# Side-chain swaps in a nanobody against a bacterial CxxC motif-containing protein

Target, a bacterial CxxC motif-containing protein or one domain of it: MKELICITCPRGCHLTVDEELKKVTGNSCNRGEAYGLQEVLDPKRVITSTVTILGADLKRLPVRCDKPISKKLMLDVMKVLDTVTVKSPVKCGDIIVKNILGTDVNIISSRDL

Starting nanobody (VHH): QVQLVESGGGLVQAGGSLRLSCAASGRTENINSTAWFRRAPGKEREFVAAINFFDGRTYYTDSVKGRFTISRDHAKNTVSLQMNSLRPEDTAVYYCAALVLDERTRIFYFSWGQGTRVTVSA

Structure prediction before any mutation:
Amino acid sequence: MKELICITCPRGCHLTVDEELKKVTGNSCNRGEAYGLQEVLDPKRVITSTVTILGADLKRLPVRCDKPISKKLMLDVMKVLDTVTVKSPVKCGDIIVKNILGTDVNIISSRDL
Amino acid sequence: QVQLVESGGGLVQAGGSLRLSCAASGRTENINSTAWFRRAPGKEREFVAAINFFDGRTYYTDSVKGRFTISRDHAKNTVSLQMNSLRPEDTAVYYCAALVLDERTRIFYFSWGQGTRVTVSA
Repeated sequence: MKELICITCPRGCHLTVDEELKKVTGNSCNRGEAYGLQEVLDPKRVITSTVTILGADLKRLPVRCDKPISKKLMLDVMKVLDTVTVKSPVKCGDIIVKNILGTDVNIISSRDL
Repeated sequence: QVQLVESGGGLVQAGGSLRLSCAASGRTENINSTAWFRRAPGKEREFVAAINFFDGRTYYTDSVKGRFTISRDHAKNTVSLQMNSLRPEDTAVYYCAALVLDERTRIFYFSWGQGTRVTVSA
């Protein structure tokens, strides 16, 4: 059993999630049920990292996901990014890798270089 | 564009070896790195190994370190995965994926092969 606070509305329901039965209690609505299952079974996070950049004053370019990606993929994303080399110039927000690992998530530059 | 074709999959007994091959065609000069992923039945696709074409560095998931070796033959535009000491849990469809630079947009994207099946029997 896992406990968490639903953030899908101002009510802040205190959820209890049974991982084995895939059941949620404490939710006031279906959105709280879905939120509880997703956070326990497939949590998502925004990843920040760096990639190699050539032709700039710095050797590493900070990058981030443009939206949360499954936590299970975090190590895989970091391994892929270790293989990435970009050339300056880049602008903050530029897409560096489109659809990382075949997901709907892009890797974007966190700054100008 | 870049196209990838995997080969070398098959049925092998535990403890055996297989060598997978990923042949690239098209604008292969735009490939930055190549990786192998695998998907076992009922499981999510997972990273196996990668090679960086810039510096030749290789990367492996922990469960295959010491058993699998990724290598590149630049002249043949081929990346291989030598899989030794195979275990039943290595049973999966293996996909190669190239991280490719789109020359026009300067954005990297993945090009995926169709997959090759590896079955390891006990």

The target site spans a helix (K72, D76, K79, V80, D82, T83), strand residues (T52, L54, R60, T85) and loops (V84 and the largely hydrophobic stretch from I95 to L101). In the starting design, the binder's CDR3 lies along that stretch, CDR1 and CDR2 meet the helix around target T83, and framework residues reach target K72, D76, K79 and L101. Numbering is sequential along each chain and follows no antibody scheme.

All structures and outcomes here are computed, and none rests on a binding measurement. Each mutant is made from, and compared with, the best design so far, called the reference. The starting design is the first reference and stays until a mutant outranks it.

## F110W

The predicted binding outcome for F110W, relative to the reference, is a loss. In CDR3, F110 rests against a hydrophobic patch formed by target V80, I100 and L101. Tryptophan keeps only V80, which suggests that its larger ring fits the patch less well.

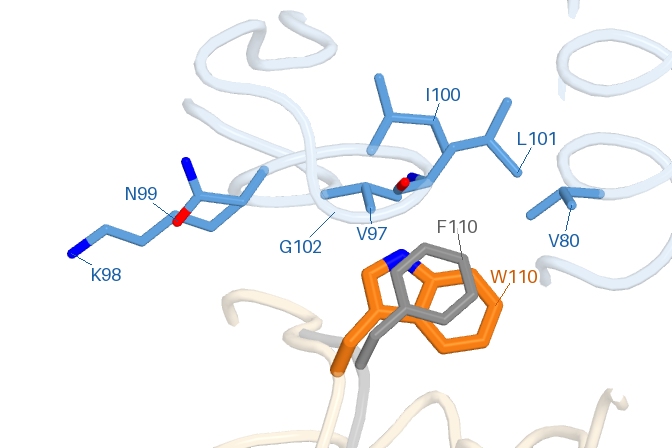
F110W near target V80, I100 and L101, with the old side chain in gray, the new one in orange and target residues in blue. Dashes in these pictures mark polar contacts in a single prediction; the text goes by what most predictions agree on, which may be fewer bonds.

## N52H+L99N+F108W

With N52H+L99N+F108W, the modelled interaction is severely undermined. In the reference, binder N52 (CDR2) and L99 (CDR3) lightly touch the target helix, while F108 (CDR3) lies against target V84, T85, I96 and V97. The mutant cannot be placed reliably on the target. A polar amide may be unwelcome among the target valines near binder position 99, but that swap is not isolated.

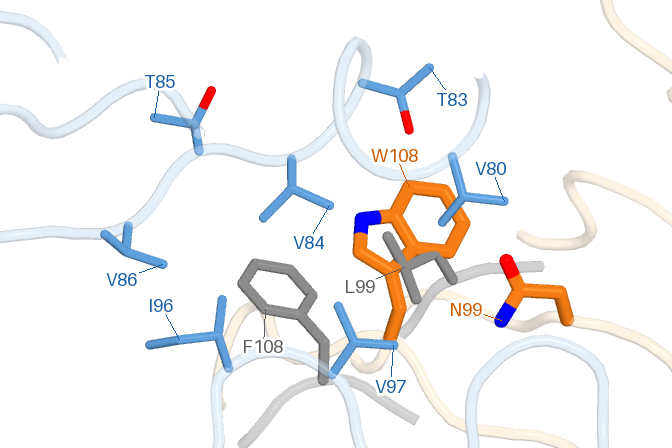
F108W and L99N beside target V80, T83, V84, I96 and V97.

## N32L

When N32L is applied, binding is expected to weaken. N32 in CDR1 forms a hydrogen bond to the backbone of target T83, whereas leucine makes no lasting contact. Its nonpolar side chain cannot supply that bond, which plausibly explains the loss.

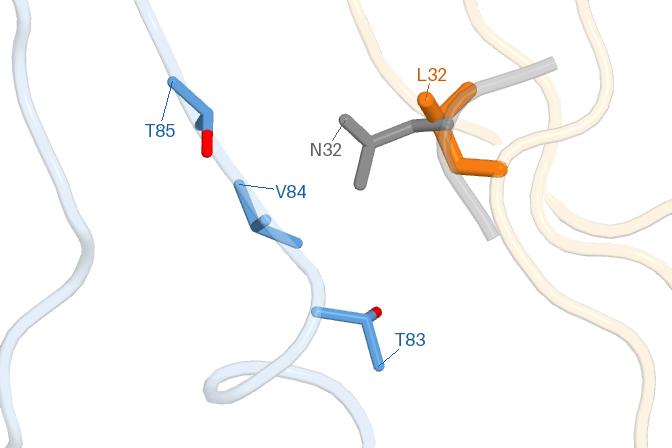
N32L beside target T83, V84 and T85.

## F108W

For F108W alone, the computed outcome against the reference is a loss. Tryptophan preserves the backbone hydrogen bonds with target I96 and K98, and trades packing against target V84 and T85 for a hydrogen bond to the T85 backbone. Binder F110 also picks up target V97. Since the new contacts bring no net benefit, extra bulk at position 108 may be hard to accommodate.

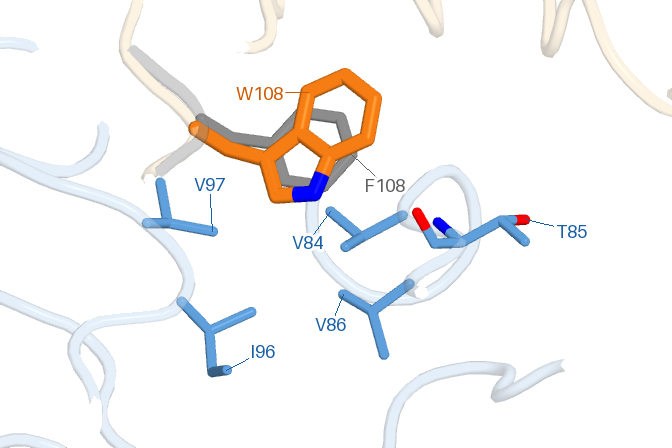
F108W among target V84, T85, I96 and V97.

## F54R+Y59K+L99R

F54R+Y59K+L99R greatly undermines the predicted interaction. In the reference CDR2, F54 contacts target L54, and Y59 lies over target D82 and T83 while bonding to the D82 backbone. The mutant has no dependable binding geometry. Putting positive charges in place of aromatic and aliphatic groups probably suits these surfaces poorly, though the share of each swap is unknown.

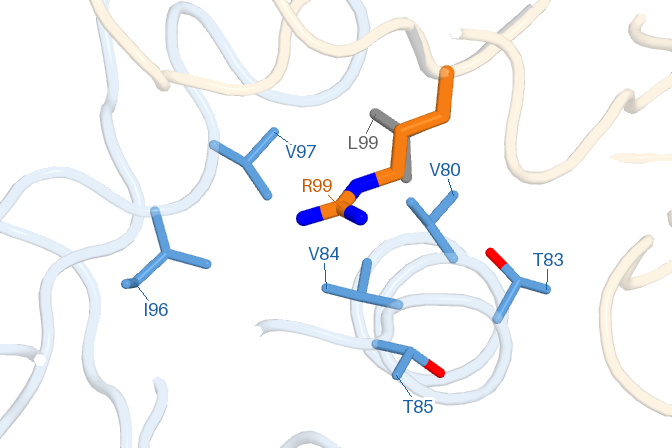
L99R, overlaid on the reference pose, near target V80, T83, V84 and V97.

## F110V

Once F110V is made, binding should weaken sharply according to the prediction. No reliable complex emerges. Valine is hydrophobic, but it is probably too short to span target V80, I100 and L101 as the phenyl ring does. Together with F110W, this points to a narrow requirement for size and shape.

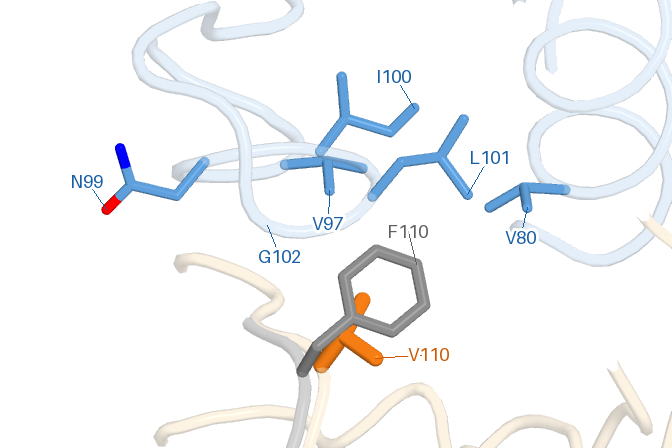
F110V facing target V80, V97, I100 and L101.

## L99G+R106E+F108Y

Compared with the reference, L99G+R106E+F108Y is a predicted loss. Glycine gives up the light hydrophobic contacts of binder L99, and glutamate drops the hydrogen bond from R106 in CDR3 to the target K87 backbone. Y108 keeps its backbone bonds but packs only against target V84 and V97.

Elsewhere, binder F37 gains target V80, and F110 exchanges target I100 and L101 for V97. Part of the cost may therefore come indirectly, through disturbed packing of F110.

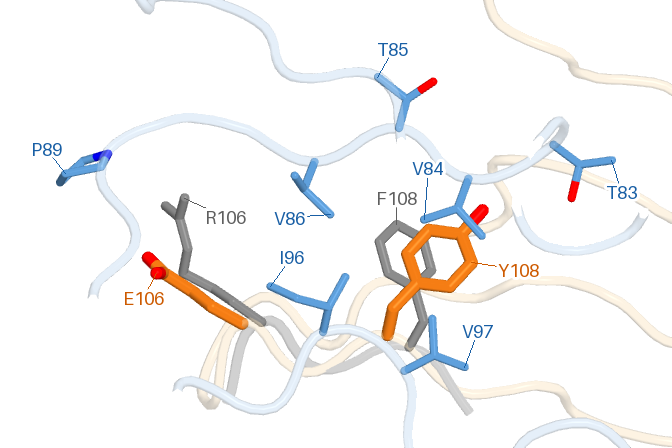
F108Y and R106E near target V84, P89, I96 and V97.

## R106W

As a result of R106W, the computed interaction is undermined. The hydrogen bond to the target K87 backbone disappears, and tryptophan only grazes target K87 and I95. A bulky ring seems to find little to pack against at this edge of the site.

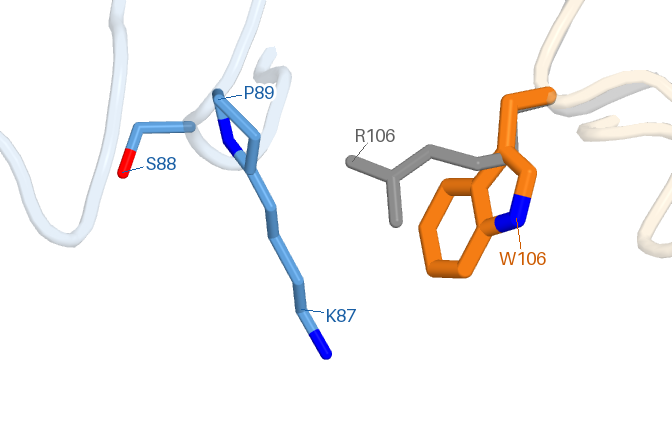
R106W beside target K87, S88 and P89.

## F54Y+I107Q+F110W

When F54Y+I107Q+F110W is applied, binding is predicted to weaken. Binder Y54 still meets target L54, while Q107 in CDR3 keeps target I95 but loses K98. W110 reaches target V80 and I100 but misses L101, and binder R106 gains a bond to the target P89 backbone. F110W is unfavorable alone and is thus a likely contributor, while the effects of the other swaps remain unresolved.

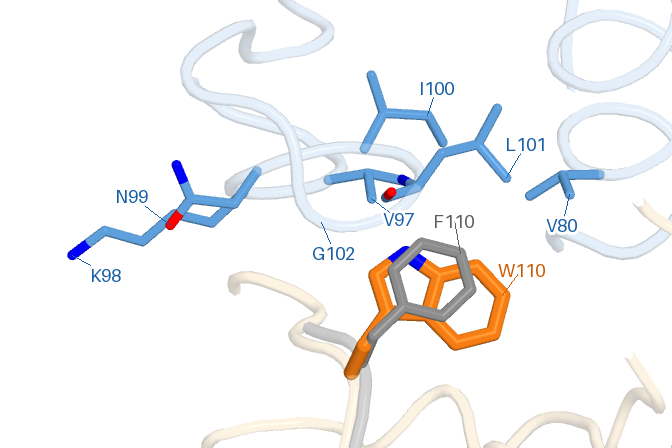
F110W in this mutant, near target V80, I100 and L101.

## F54I+F108N+Y109N

The predicted outcome for F54I+F108N+Y109N is a wash, and the reference stays. Binder I54 contacts target T85 in place of L54, and position 109 in CDR3 only brushes target K98 with either side chain. N108 sheds most of the ring's packing, retaining target V97, but keeps the backbone bonds with target I96 and K98 and adds a bond to the I96 backbone. Main-chain pairing may matter more here than an aromatic side chain.

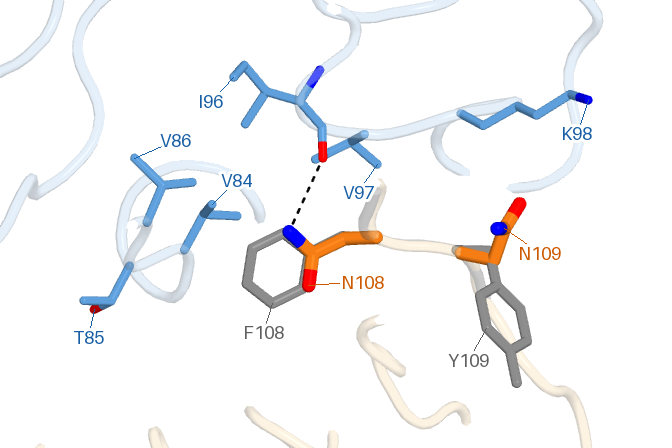
F108N and Y109N alongside target I96, V97 and K98.

## R106N+I107W+F108E

With R106N+I107W+F108E, the modelled interaction is reinforced, and this mutant becomes the reference. N106 makes no stable contact, W107 lies against target I95 and K98 as isoleucine did, and E108 retains just the backbone bonds with target I96 and K98.

The contacts do not explain the gain. Tryptophan may cover its partners more broadly, or glutamate may suit the backbone pairing better than a bulky ring, but no swap can be credited individually.

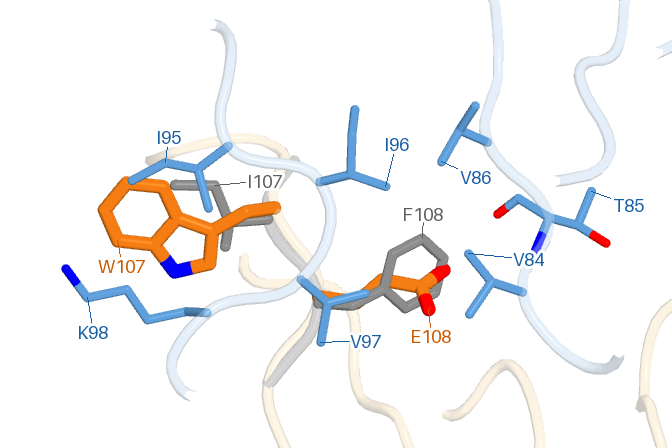
F108E and I107W alongside target I95, I96, V97 and K98.

## N52R

When N52R is added, binding is expected to strengthen, and the swap is carried forward with R106N+I107W+F108E. In the preceding reference, binder N52 bonds to target T85 and the T83 backbone. Arginine instead bonds to target T52 and the D82 backbone while lying against T83. Its length and hydrogen-bonding head appear to outweigh any repulsion from the nearby positive charge of target R60.

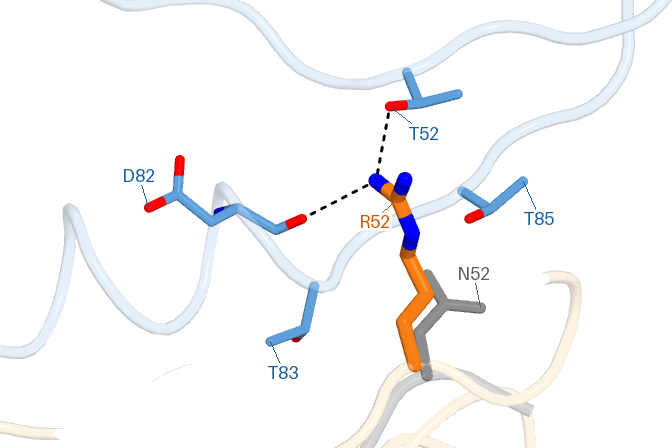
N52R among target T52, D82, T83 and T85.

## G56D+N106R+W107I

Against the updated reference, the computed outcome for G56D+N106R+W107I is a wash, so these swaps are not kept. D56 in CDR2, like glycine, has no persistent target contact. R106 only skims target K87, I107 keeps target I95 and K98, and binder R52 loses its bond to the target D82 backbone.

Restoring the starting residues at 106 and 107 thus seems to cost little. This hints that F108E matters to the earlier gain, although G56D and N52R complicate the comparison.

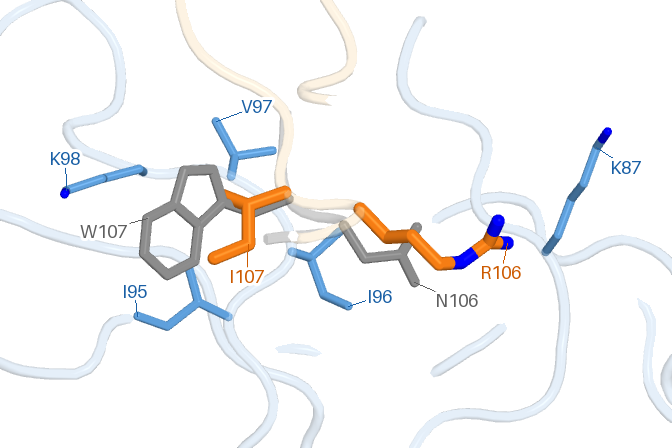
W107I and N106R near target K87, I95 and K98.

## S33F+F54Y+F110Y

Owing to S33F+F54Y+F110Y, the predicted interaction is badly undermined. The mutant has no trustworthy placement. In the reference, S33 in CDR1 forms a hydrogen bond to target T83, which a phenylalanine side chain cannot make, and Y110 would bring a hydroxyl to the hydrophobic patch. Either could be harmful, but neither is separated from the other or from F54Y.

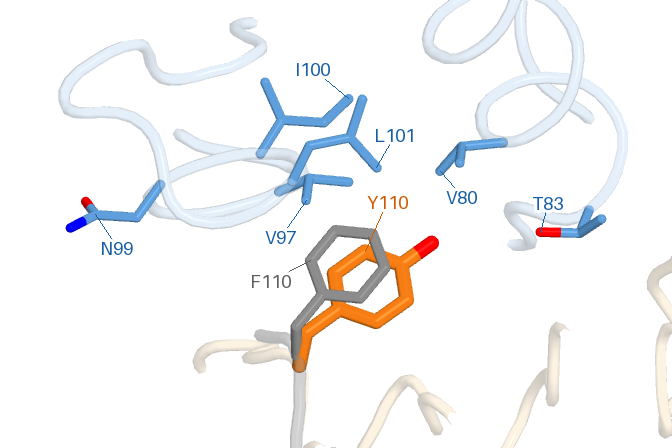
F110Y, overlaid on the reference pose, near target V80, I100 and L101.

## F110T

With F110T in place, binding is expected to weaken greatly. The bound arrangement becomes uncertain, as it does with valine. Threonine is similarly short and branched, and also polar, so it probably cannot replace the ring against target V80, I100 and L101.

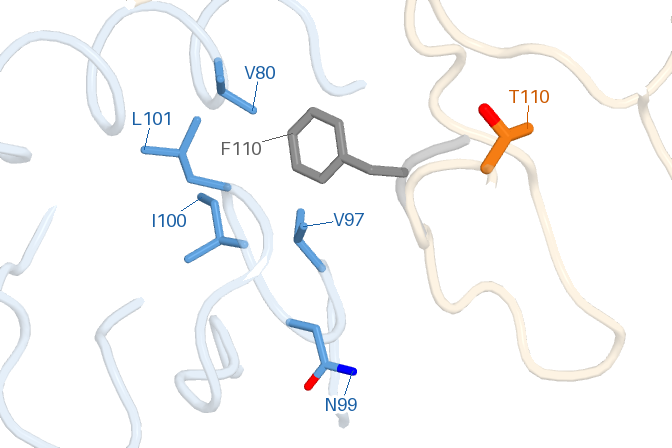
F110T facing target V80, V97, I100 and L101.

## L99V

The modelled outcome for L99V, set against the reference, is a loss. Binder L99 lightly touches target V80, T83, V84 and V97, whereas valine grazes only T83. New contacts from binder F37 to target V80 and from F110 to target V97 do not compensate. Leucine's longer reach may help fill this hydrophobic space despite its faint contacts.

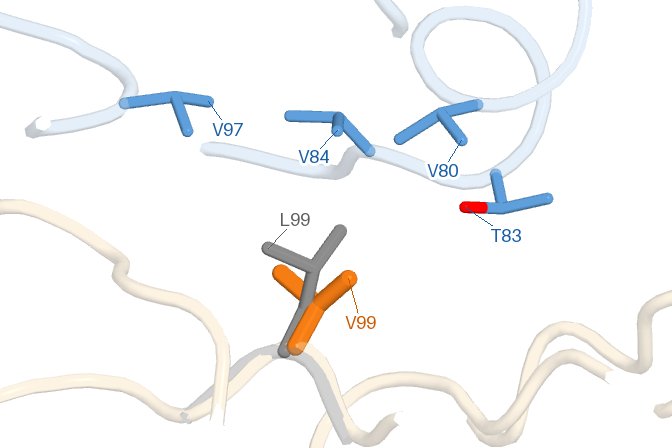
L99V among target V80, T83, V84 and V97.

## S33Y

S33Y severely undermines the computed interaction. Binder S33 bonds to target T83 in the reference, and the mutant yields no well-defined complex. Tyrosine also has a hydroxyl, but holds it at the far end of a large ring, so the likely problem is lack of room beside the target helix.

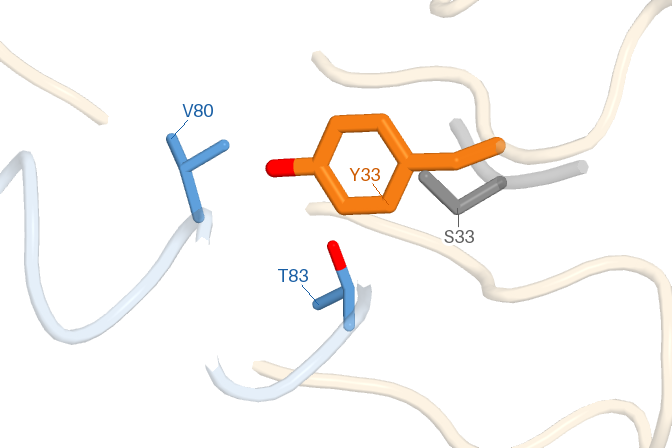
S33Y beside target V80 and T83.

## S33I+W107Y+F110I

When S33I+W107Y+F110I is applied, predicted binding weakens steeply. No credible pose is available to inspect. The swaps remove the serine hydroxyl that bonds to target T83, shrink the ring beside target I95 and K98, and replace the ring on the hydrophobic patch. The single mutants make binder positions 33 and 110 the likelier causes, without establishing either.

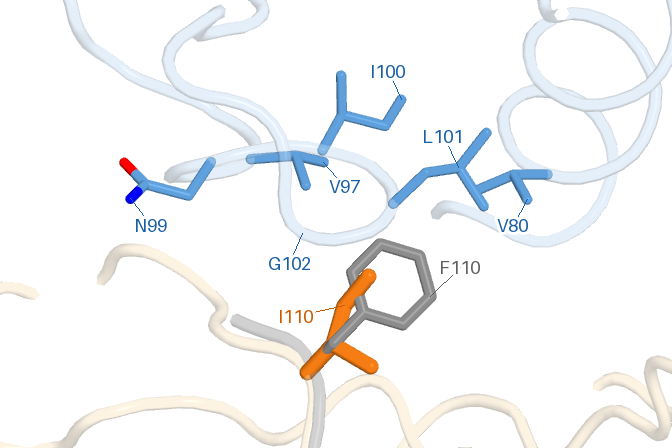
F110I, overlaid on the reference pose, near target V80, I100 and L101.

## R52L

For R52L, the predicted outcome relative to the reference is a large loss. Leucine still rests against target T83 but forfeits the hydrogen bonds to target T52 and the D82 backbone. Removing the like charge near target R60 does not make up for this, which suggests that arginine's polar head supplies much of its value.

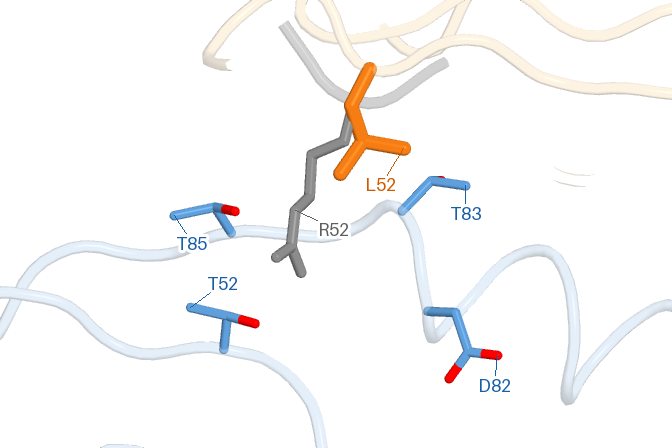
R52L among target T52, D82, T83 and T85.

## The overall best design

The best design carries N52R+R106N+I107W+F108E. It is predicted to bind far better than the starting design, and its interface is modelled with confidence.

Final sequence: QVQLVESGGGLVQAGGSLRLSCAASGRTENINSTAWFRRAPGKEREFVAAIRFFDGRTYYTDSVKGRFTISRDHAKNTVSLQMNSLRPEDTAVYYCAALVLDERTNWEYFSWGQGTRVTVSA

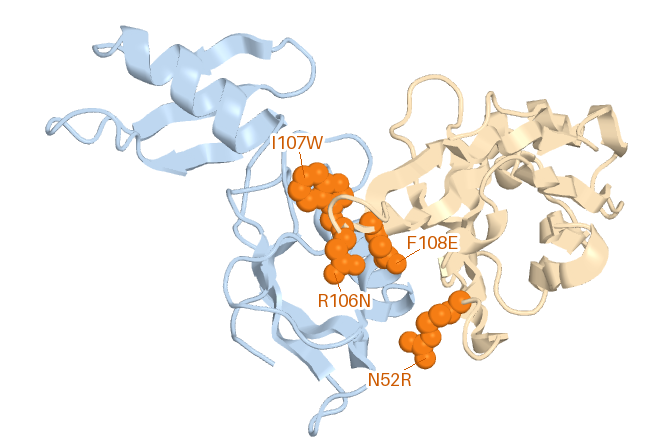
The whole complex, with the target in pale blue, the binder in pale orange and the side chains of N52R+R106N+I107W+F108E as orange spheres.

## What this target wants from a binder

The predictions favor phenylalanine at binder position 110, spanning target V80, I100 and L101, with leucine nearby at binder position 99. Framework F37, R45 and W112 also engage target L101, and F47 meets target D76 and K79. Around target D82 and T83, the favored binder residues are a small hydrogen-bonding serine at 33 and a long arginine at 52. Binder Y59 and F54 add aromatic contacts, though neither is tested alone.

Along the target loop, the predictions favor backbone pairing from binder position 108 to target I96 and K98, and this pairing tolerates a polar side chain. Tryptophan or isoleucine at binder position 107 covers target I95 and K98.

On the binder, the predictions argue against a larger ring or a short branched residue at 110, bulk at 33, leucine at 32 or 52, a shorter side chain at 99, and tryptophan at 106 or 108.